Refining a minibinder against Csm2

The target was Csm2 from Spirochaetales, a small subunit of type III CRISPR interference complexes. The site was a helical surface where lysines and arginines surround exposed nonpolar and aromatic side chains.

Target sequence: MTDNNQGKAAWRAGYNQRPVQQAANLPSLPSLLTENGKLNAELFKEELLTQIAKAIQNVSKSQMRKVFDEVKRHKFALEAGQKWEDIYPQVLMQKAKISYLCKRKSEDNKIDESYYNNLKKLIFQLADDCRSAEAYKAYATFLEALYGYYYEIARRK

Starting binder, 89 residues: MRRRRRRRFRSFKNREKLRELKRELVELYERAIKGDMSDEEAEPAFNRIIDLVEELFGDEEDVDEFIDELFSASNPSEVEKLFDRFLEE

Predicted complex (target, then binder):
Amino acid sequence: MTDNNQGKAAWRAGYNQRPVQQAANLPSLPSLLTENGKLNAELFKEELLTQIAKAIQNVSKSQMRKVFDEVKRHKFALEAGQKWEDIYPQVLMQKAKISYLCKRKSEDNKIDESYYNNLKKLIFQLADDCRSAEAYKAYATFLEALYGYYYEIARRK
Amino acid sequence: MRRRRRRRFRSFKNREKLRELKRELVELYERAIKGDMSDEEAEPAFNRIIDLVEELFGDEEDVDEFIDELFSASNPSEVEKLFDRFLEE
């Protein structure tokens, strides 16, 4: 059973060379807050939001909506007076859920895998930068702006 | 939207397995909320539990509905209610 490896390897290599769209690399992200604890305006530069939107553009609209809605719910909870220390552990479960979502969607559509990997990386970087309620509110505000840019270029749903 | 009725689980054995997974996921959420868990622990535990839950469904639409509702669940009580809804039907 070891005498057929050369032909099958060549056949599989040729099959695997069909065009596969790859997401653009995710750009470097400014911090959520400035040193003064204010919302960082650099997050809202059109070039940055456009680059990020392109990096995730093949993530489905329904999945992007779910991510945005969960972060928005946590923002509302903070605005309603919940303490950051009670919300922060829920961010841990948010990261787990996002990781699972991206894994599941990658398995369903391997040509979109790089876009979902970019989404996971984006969310993890932003969530890890959330060290306070104010940072989390900035994160939610950023996602709202990003969703608008993303929606303009998303191809499905 | 209503599609099919009562094709969520294939057997009584699968319902018992789902009850076990419910308890595991509720406990995972409880540990996470208490801060008793790191990212490196939570992600694979969550993935394993939900992979096993998905294997118990007989319909892709039921899987999608479950996952959609799970995204809205933020605490152990909401996780528990989600499972109970699928188990009681």
């Amino acid at each position: 059973m070891t005498d057929n490896n050369q032909g099958k390897a060549a056949w599989r290599a040729g099959y695997n060379q069909r065009p596969v769209q790859q997401a653009a690399n995710l750009p470097s992200l400014p911090s959520l807050l400035t040193e003064n604890g204010k919302l960082n305006a650099e997050l809202f530069k059109e070039e940055l939001l456009t680059q990020i939107a392109k990096a995730i553009q093949n993530v489905s609209k329904s999945q992007m909506r779910k991510v945005f809605d969960e972060v928005k719910r946590h923002k509302f909870a903070l605005e309603a007076g919940q303490k950051w220390e009670d919300i922060y552990p829920q961010v841990l479960m948010q990261k787990a859920k996002i990781s699972y979502l991206c894994k599941r969607k990658s398995e369903d559509n391997k040509i979109d895998e790089s876009y979902y990997n970019n989404l996971k990386k984006l969310i993890f970087q932003l969530a890890d930068d959330c060290r306070s309620a104010e940072a989390y509110k900035a994160y939610a505000t950023f996602l709202e702006a990003l969703y608008g840019y993303y929606y303009e270029i998303a191809r499905r749903k | 939207m209503r599609r099919r009725r009562r094709r969520r689980f294939r057997s009584f054995k699968n319902r018992e397995k789902l009850r076990e997974l419910k308890r595991e996921l509720v406990e995972l959420y409880e540990r996470a909320i208490k801060g008793d868990m790191s990212d490196e622990e939570a992600e694979p535990a969550f993935n394993r539990i939900i992979d096993l839950v998905e294997e118990l469904f007989g319909d892709e639409e039921d899987v999608d509905e479950f996952i959609d509702e799970l995204f809205s669940a933020s605490n152990p009580s909401e996780v528990e209610k989600l499972f109970d809804r699928f188990l009681e039907e």

At the start, binder helix 1 rested on target M93, helix 2 ran past target A96 and Y100, and helix 3 reached target K66 and K97. All structures and binding outcomes here were predicted by computer, not measured. Each round made substitutions in the incumbent, the best binder so far, and was judged against it.

1. The first round combined A32V, A42W, E43Q and F46L. Binder A32 touched target M93, A42 grazed A96, E43 bonded to S99 and K120, and F46 lay against M93, A96, K97 and Y100. The variant was a poorer predicted binder, with no reliable pose. Losing a salt bridge and an aromatic ring, or crowding from the larger residues, may have been responsible.

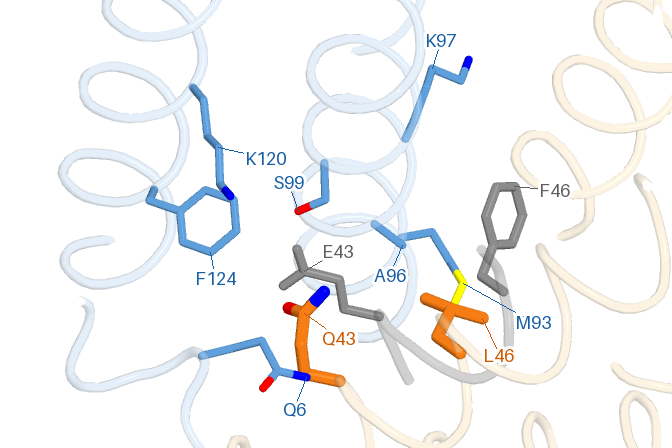
F46L and E43Q near target M93, A96, S99 and K120, with old side chains gray, new ones orange and target residues blue. The close-ups each come from a single predicted structure, whose polar contacts are dashed; the text goes by what most predictions agree on, which may be fewer bonds.

2. Next came I33D, F46Y, F71W and A73T. Binder I33 brushed target P89 and Q90, F46 sat between M93 and Y100, F71 contacted K66, K97, I98 and L101, and A73 made a backbone hydrogen bond with K97. Computed binding went up, and this became the incumbent. W71 gave up target L101 but reached V67 and E70 and hydrogen-bonded to the K66 backbone. Y46 and T73 kept their predecessors' contacts, while D33 only skimmed P89. Tryptophan's broader ring and NH donor offered a plausible explanation, though it was not tested alone.

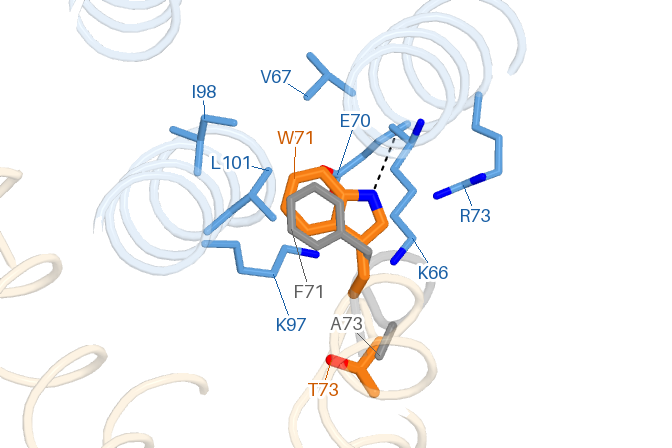
F71W and A73T beside target K66, V67, E70, K97 and I98.

3. Y46I, L70D and W71R replaced the binder rings lying on target Y100 and I98, which flanked K97, plus a leucine that scarcely met K97. Computed binding fell sharply, and no pose was dependable. Both rings' packing was probably missed, and arginine brought positive charge toward target lysines.

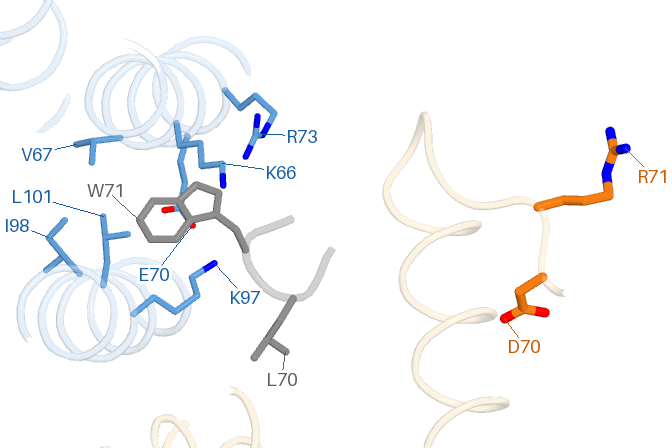
W71R and L70D near target K66, K97 and I98, overlaid on the incumbent's pose.

4. Y46F, D68E and W71D changed the binder tyrosine on target A96 and Y100, the aspartate paired with K66, and the tryptophan on V67 and I98. This was a much poorer predicted binder, without a trustworthy pose. The first two changes were conservative, so suspicion fell on the small, charged aspartate replacing a large ring.

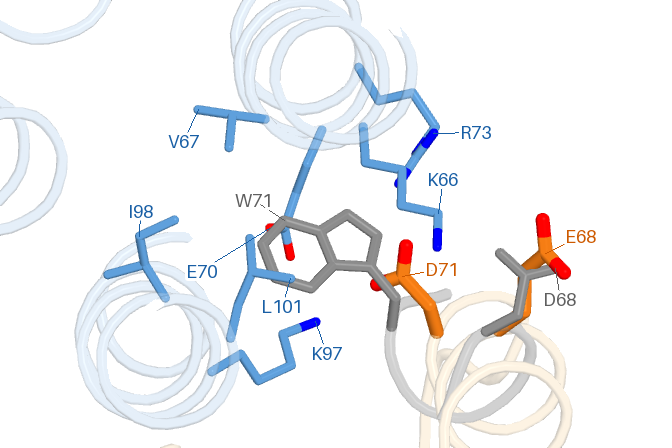
W71D and D68E near target K66, V67 and I98, overlaid on the incumbent's pose.

5. E43M was paired with S72D. Binder E43 hydrogen-bonded to target S99, leaned on F124 and formed a salt bridge with K120; S72 had no lasting contact. Computed binding went down. M43 touched target A96 and F124 but made neither polar bond, and binder N47 also lost its hydrogen bond to S99. Those losses apparently outweighed a new salt bridge from D72 to target K66.

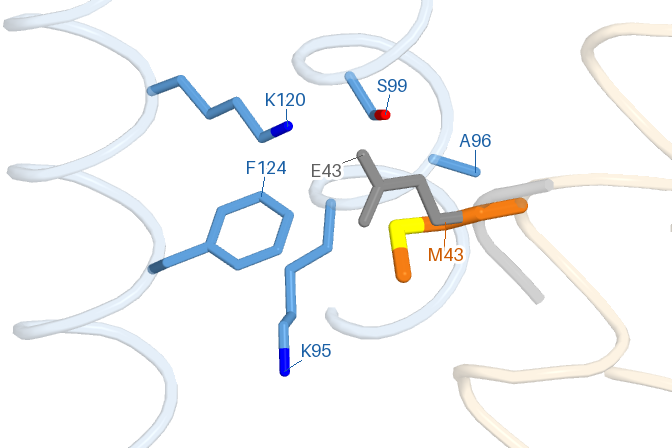
E43M among target A96, S99, K120 and F124.

6. S72D returned with E40A and I50V. Of the three old binder residues, only I50 steadily touched the target, at Y100. The result was a better predicted binder and took over as incumbent. V50 stayed on target Y100, A40 made no steady contact, and D72 just reached R73. These contacts did little to explain the gain, though added negative charge near a basic patch may have helped.

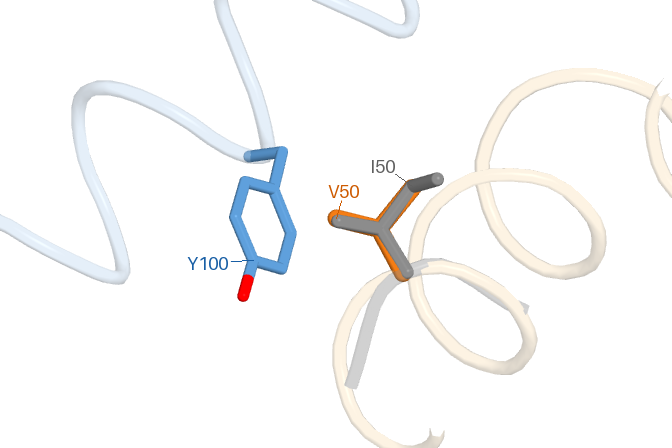
I50V against target Y100.

7. This round tried L28A, D64Q and D68L. Binder L28 lightly touched target M93, while D64 and D68 formed salt bridges with R104 and K66. Computed binding dropped steeply, and the pose became uncertain. Removing two acids facing basic residues was a likely cause.

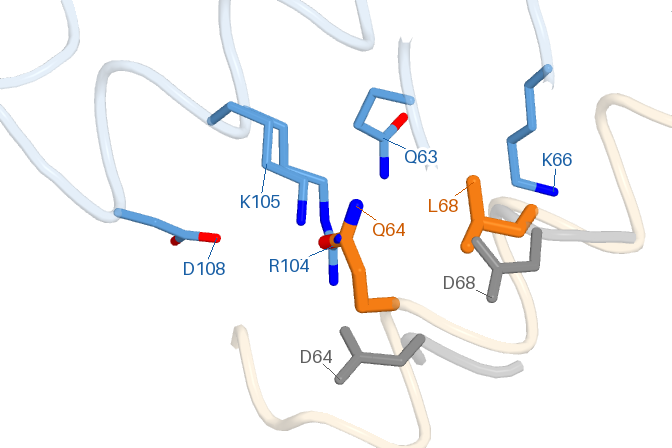
D68L and D64Q near target K66 and R104, overlaid on the incumbent's pose.

8. V63M accompanied D68L, altering a binder valine at the fringe of target R104 and the partner of K66. A far poorer predicted binder resulted, with no convincing placement. Binder D64 was intact this time, which pointed toward the lost K66 salt bridge, although the bulkier methionine could have contributed.

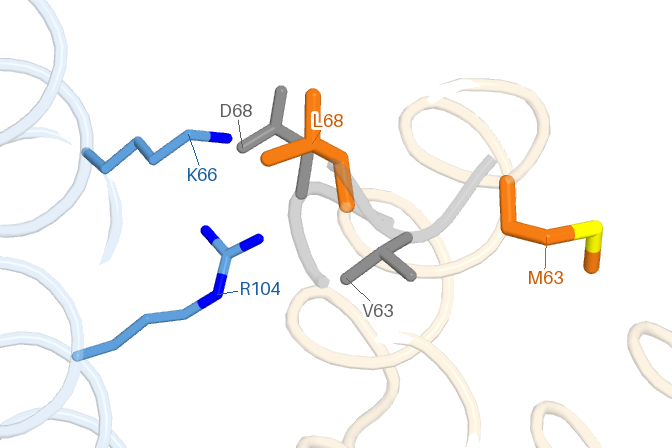
D68L and V63M near target K66 and R104, overlaid on the incumbent's pose.

9. V50W and D68W put tryptophans where the binder had met target Y100 and K66. Computed binding went down a long way, leaving no reliable pose. The charge at binder position 68 was again gone, and either ring may have been too large for its place.

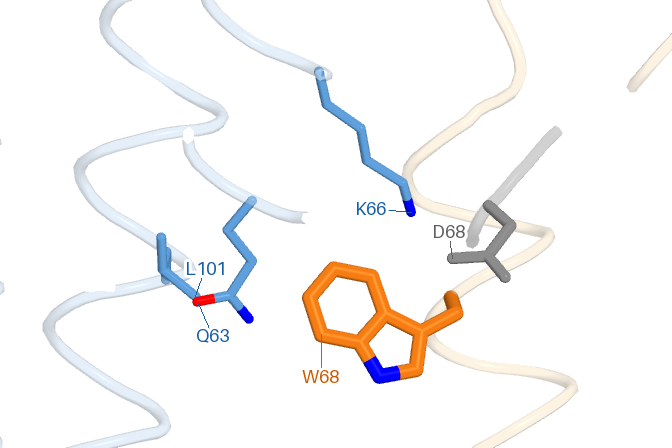
D68W near target Q63, K66 and L101.

10. D39A and E54F replaced two binder acids. D39 paired with target K95 but lay near the like-charged D128; E54 hydrogen-bonded to Y100 and paired with R104. The variant was a poorer predicted binder. A39 merely rested against target K95, and F54 hardly reached Y100. Any relief from repulsion seemed too small to repay the lost polar bonds.

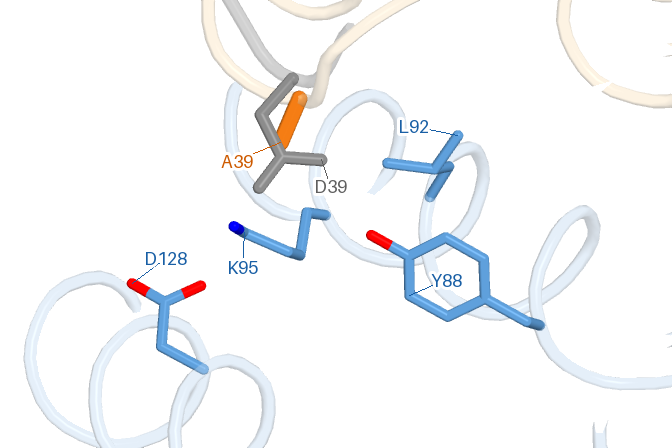
D39A near target L92, K95 and D128.

11. L28G, D39Q and D51E came next. Binder L28 grazed target M93, D39 paired with K95, and D51 bonded to Y100 and K103. Computed binding declined greatly, and no pose could be trusted. Glycine may have destabilized helix 1, and glutamine could not preserve the salt bridge to target K95.

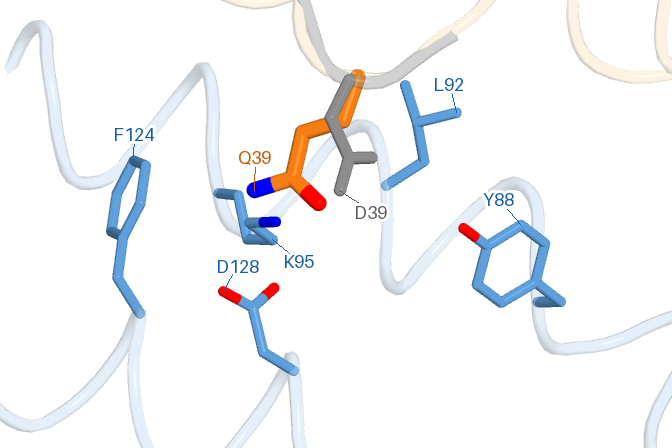
D39Q near target K95 and D128, overlaid on the incumbent's pose.

12. This round combined D33L, D39N, E43D and V50W. Binder D33 skimmed target P89, D39 paired with K95, E43 bonded to S99 and K120, and V50 touched Y100. Predicted binding was much poorer, with the placement unresolved. Possible causes included the neutralized position 39, an acid too short at 43, and crowding at 50.

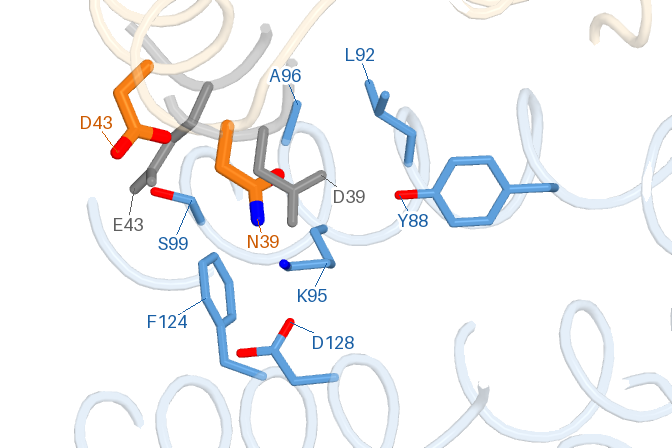
D39N and E43D near target K95, S99 and F124, overlaid on the incumbent's pose.

13. V50M and D51F changed neighbors on binder helix 2. V50 lay against target Y100, while D51 hydrogen-bonded to it and formed a salt bridge with K103. Computed binding rose, making this the incumbent. M50 remained on target Y100, and F51 spread across Y100, K103, R104 and E107. Elsewhere, binder D72 gained a salt bridge with target R73, and T73 lost its backbone bond to K97. Long charged side chains have nonpolar stems, and covering them with a ring may have repaid the lost bonds, though M50 could have shared the credit.

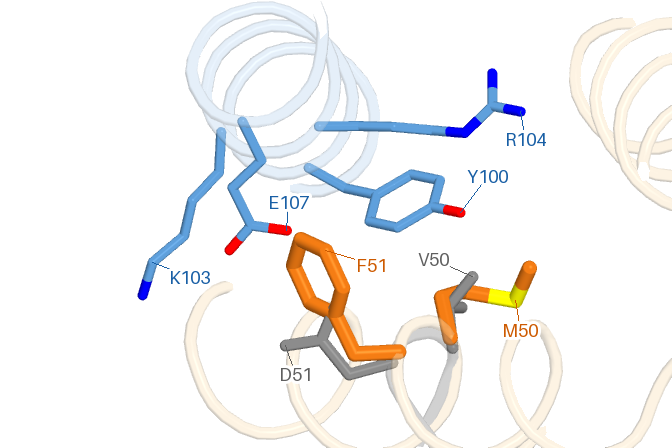
D51F and V50M against target Y100, K103, R104 and E107.

14. E43M, Y46F and W71Q altered the binder's link to target S99 and K120 and its two rings flanking K97. The variant was a far poorer predicted binder and lacked a credible pose. It repeated a substitution from round 5, and glutamine probably could not fill the space tryptophan had occupied.

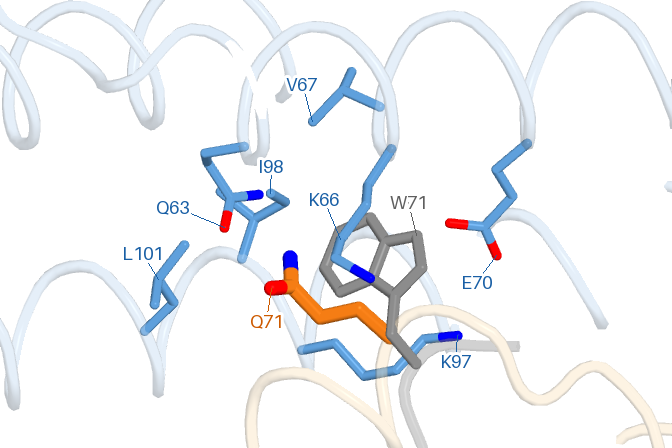
W71Q near target K66, V67, K97 and I98.

15. Y29D, N47A and F51E were tried together. Binder Y29 rested on target M93, N47 hydrogen-bonded to S99 and touched Y100, and F51 covered the patch from Y100 to E107. Computed binding fell heavily, with no dependable pose. Two rings and a hydrogen bond disappeared at once, so the cause could not be narrowed down.

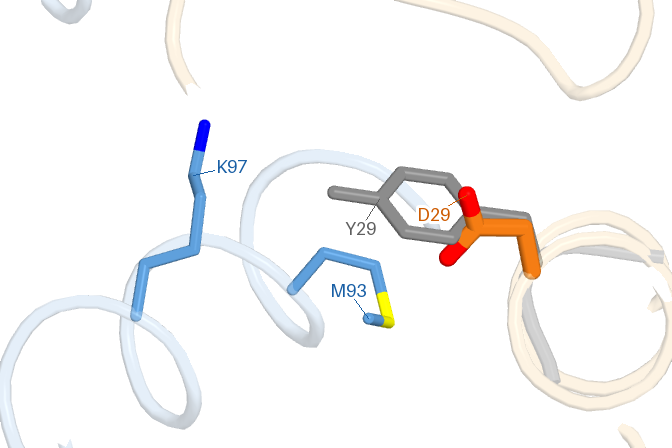
Y29D near target M93 and K97, overlaid on the incumbent's pose.

16. M37V, Y46F, M50V and W71Q were combined. Binder M37 brushed target L92, Y46 and M50 lay on Y100, and W71 spanned K66, V67, E70, K97 and I98. This was a much poorer predicted binder, and its pose was unreliable. Phenylalanine at 46 and valine at 50 had both served in earlier incumbents, making the loss of tryptophan the leading suspect.

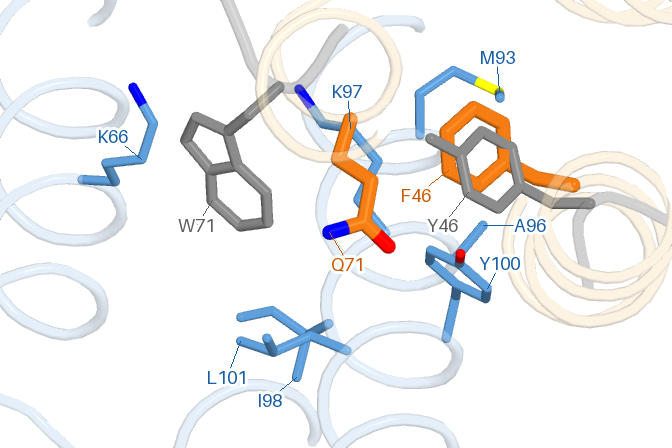
W71Q and Y46F near target K66, K97, I98 and Y100, overlaid on the incumbent's pose.

The round 13 design finished best, a far better predicted binder than the start, with a confidently modelled interface. It carried I33D, E40A, F46Y, I50M, D51F, F71W, S72D and A73T.

Final binder: MRRRRRRRFRSFKNREKLRELKRELVELYERADKGDMSDAEAEPAYNRIMFLVEELFGDEEDVDEFIDELWDTSNPSEVEKLFDRFLEE

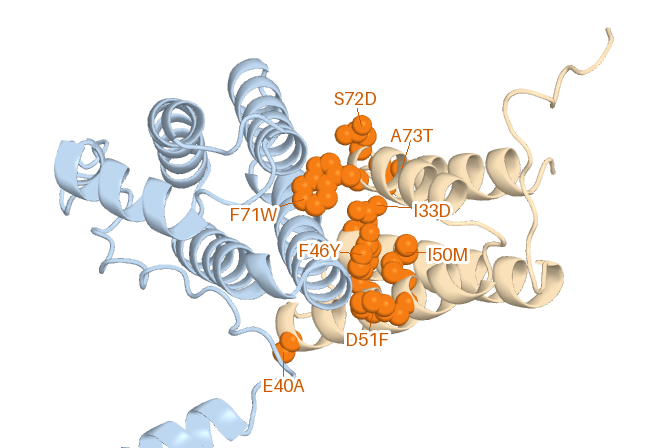
The final complex, with the target pale blue, the binder pale orange and side chains that differ from the start as orange spheres.

The predictions favored a binder with an aromatic core bordered by acids. The core comprised tryptophan at binder position 71 against target K66, V67, K97 and I98, a ring at 46 across M93 to Y100, and phenylalanine at 51 over Y100, K103 and R104. A medium-sized nonpolar residue suited position 50, while binder L28, Y29 and A32 covered target M93.

Around that core, the favored acids were binder D39 facing target K95, E43 facing S99 and K120, E54 and D64 facing R104, and D68 and D72 facing the K66 and R73 patch. The changes to avoid were polar or charged replacements for W71, nonaromatic residues at 46, tryptophan at 50, and neutralizing those acids. Position 51 was the exception where an acid gave way to a ring in a better predicted binder. Because every round changed several residues, each single-position preference remained an inference.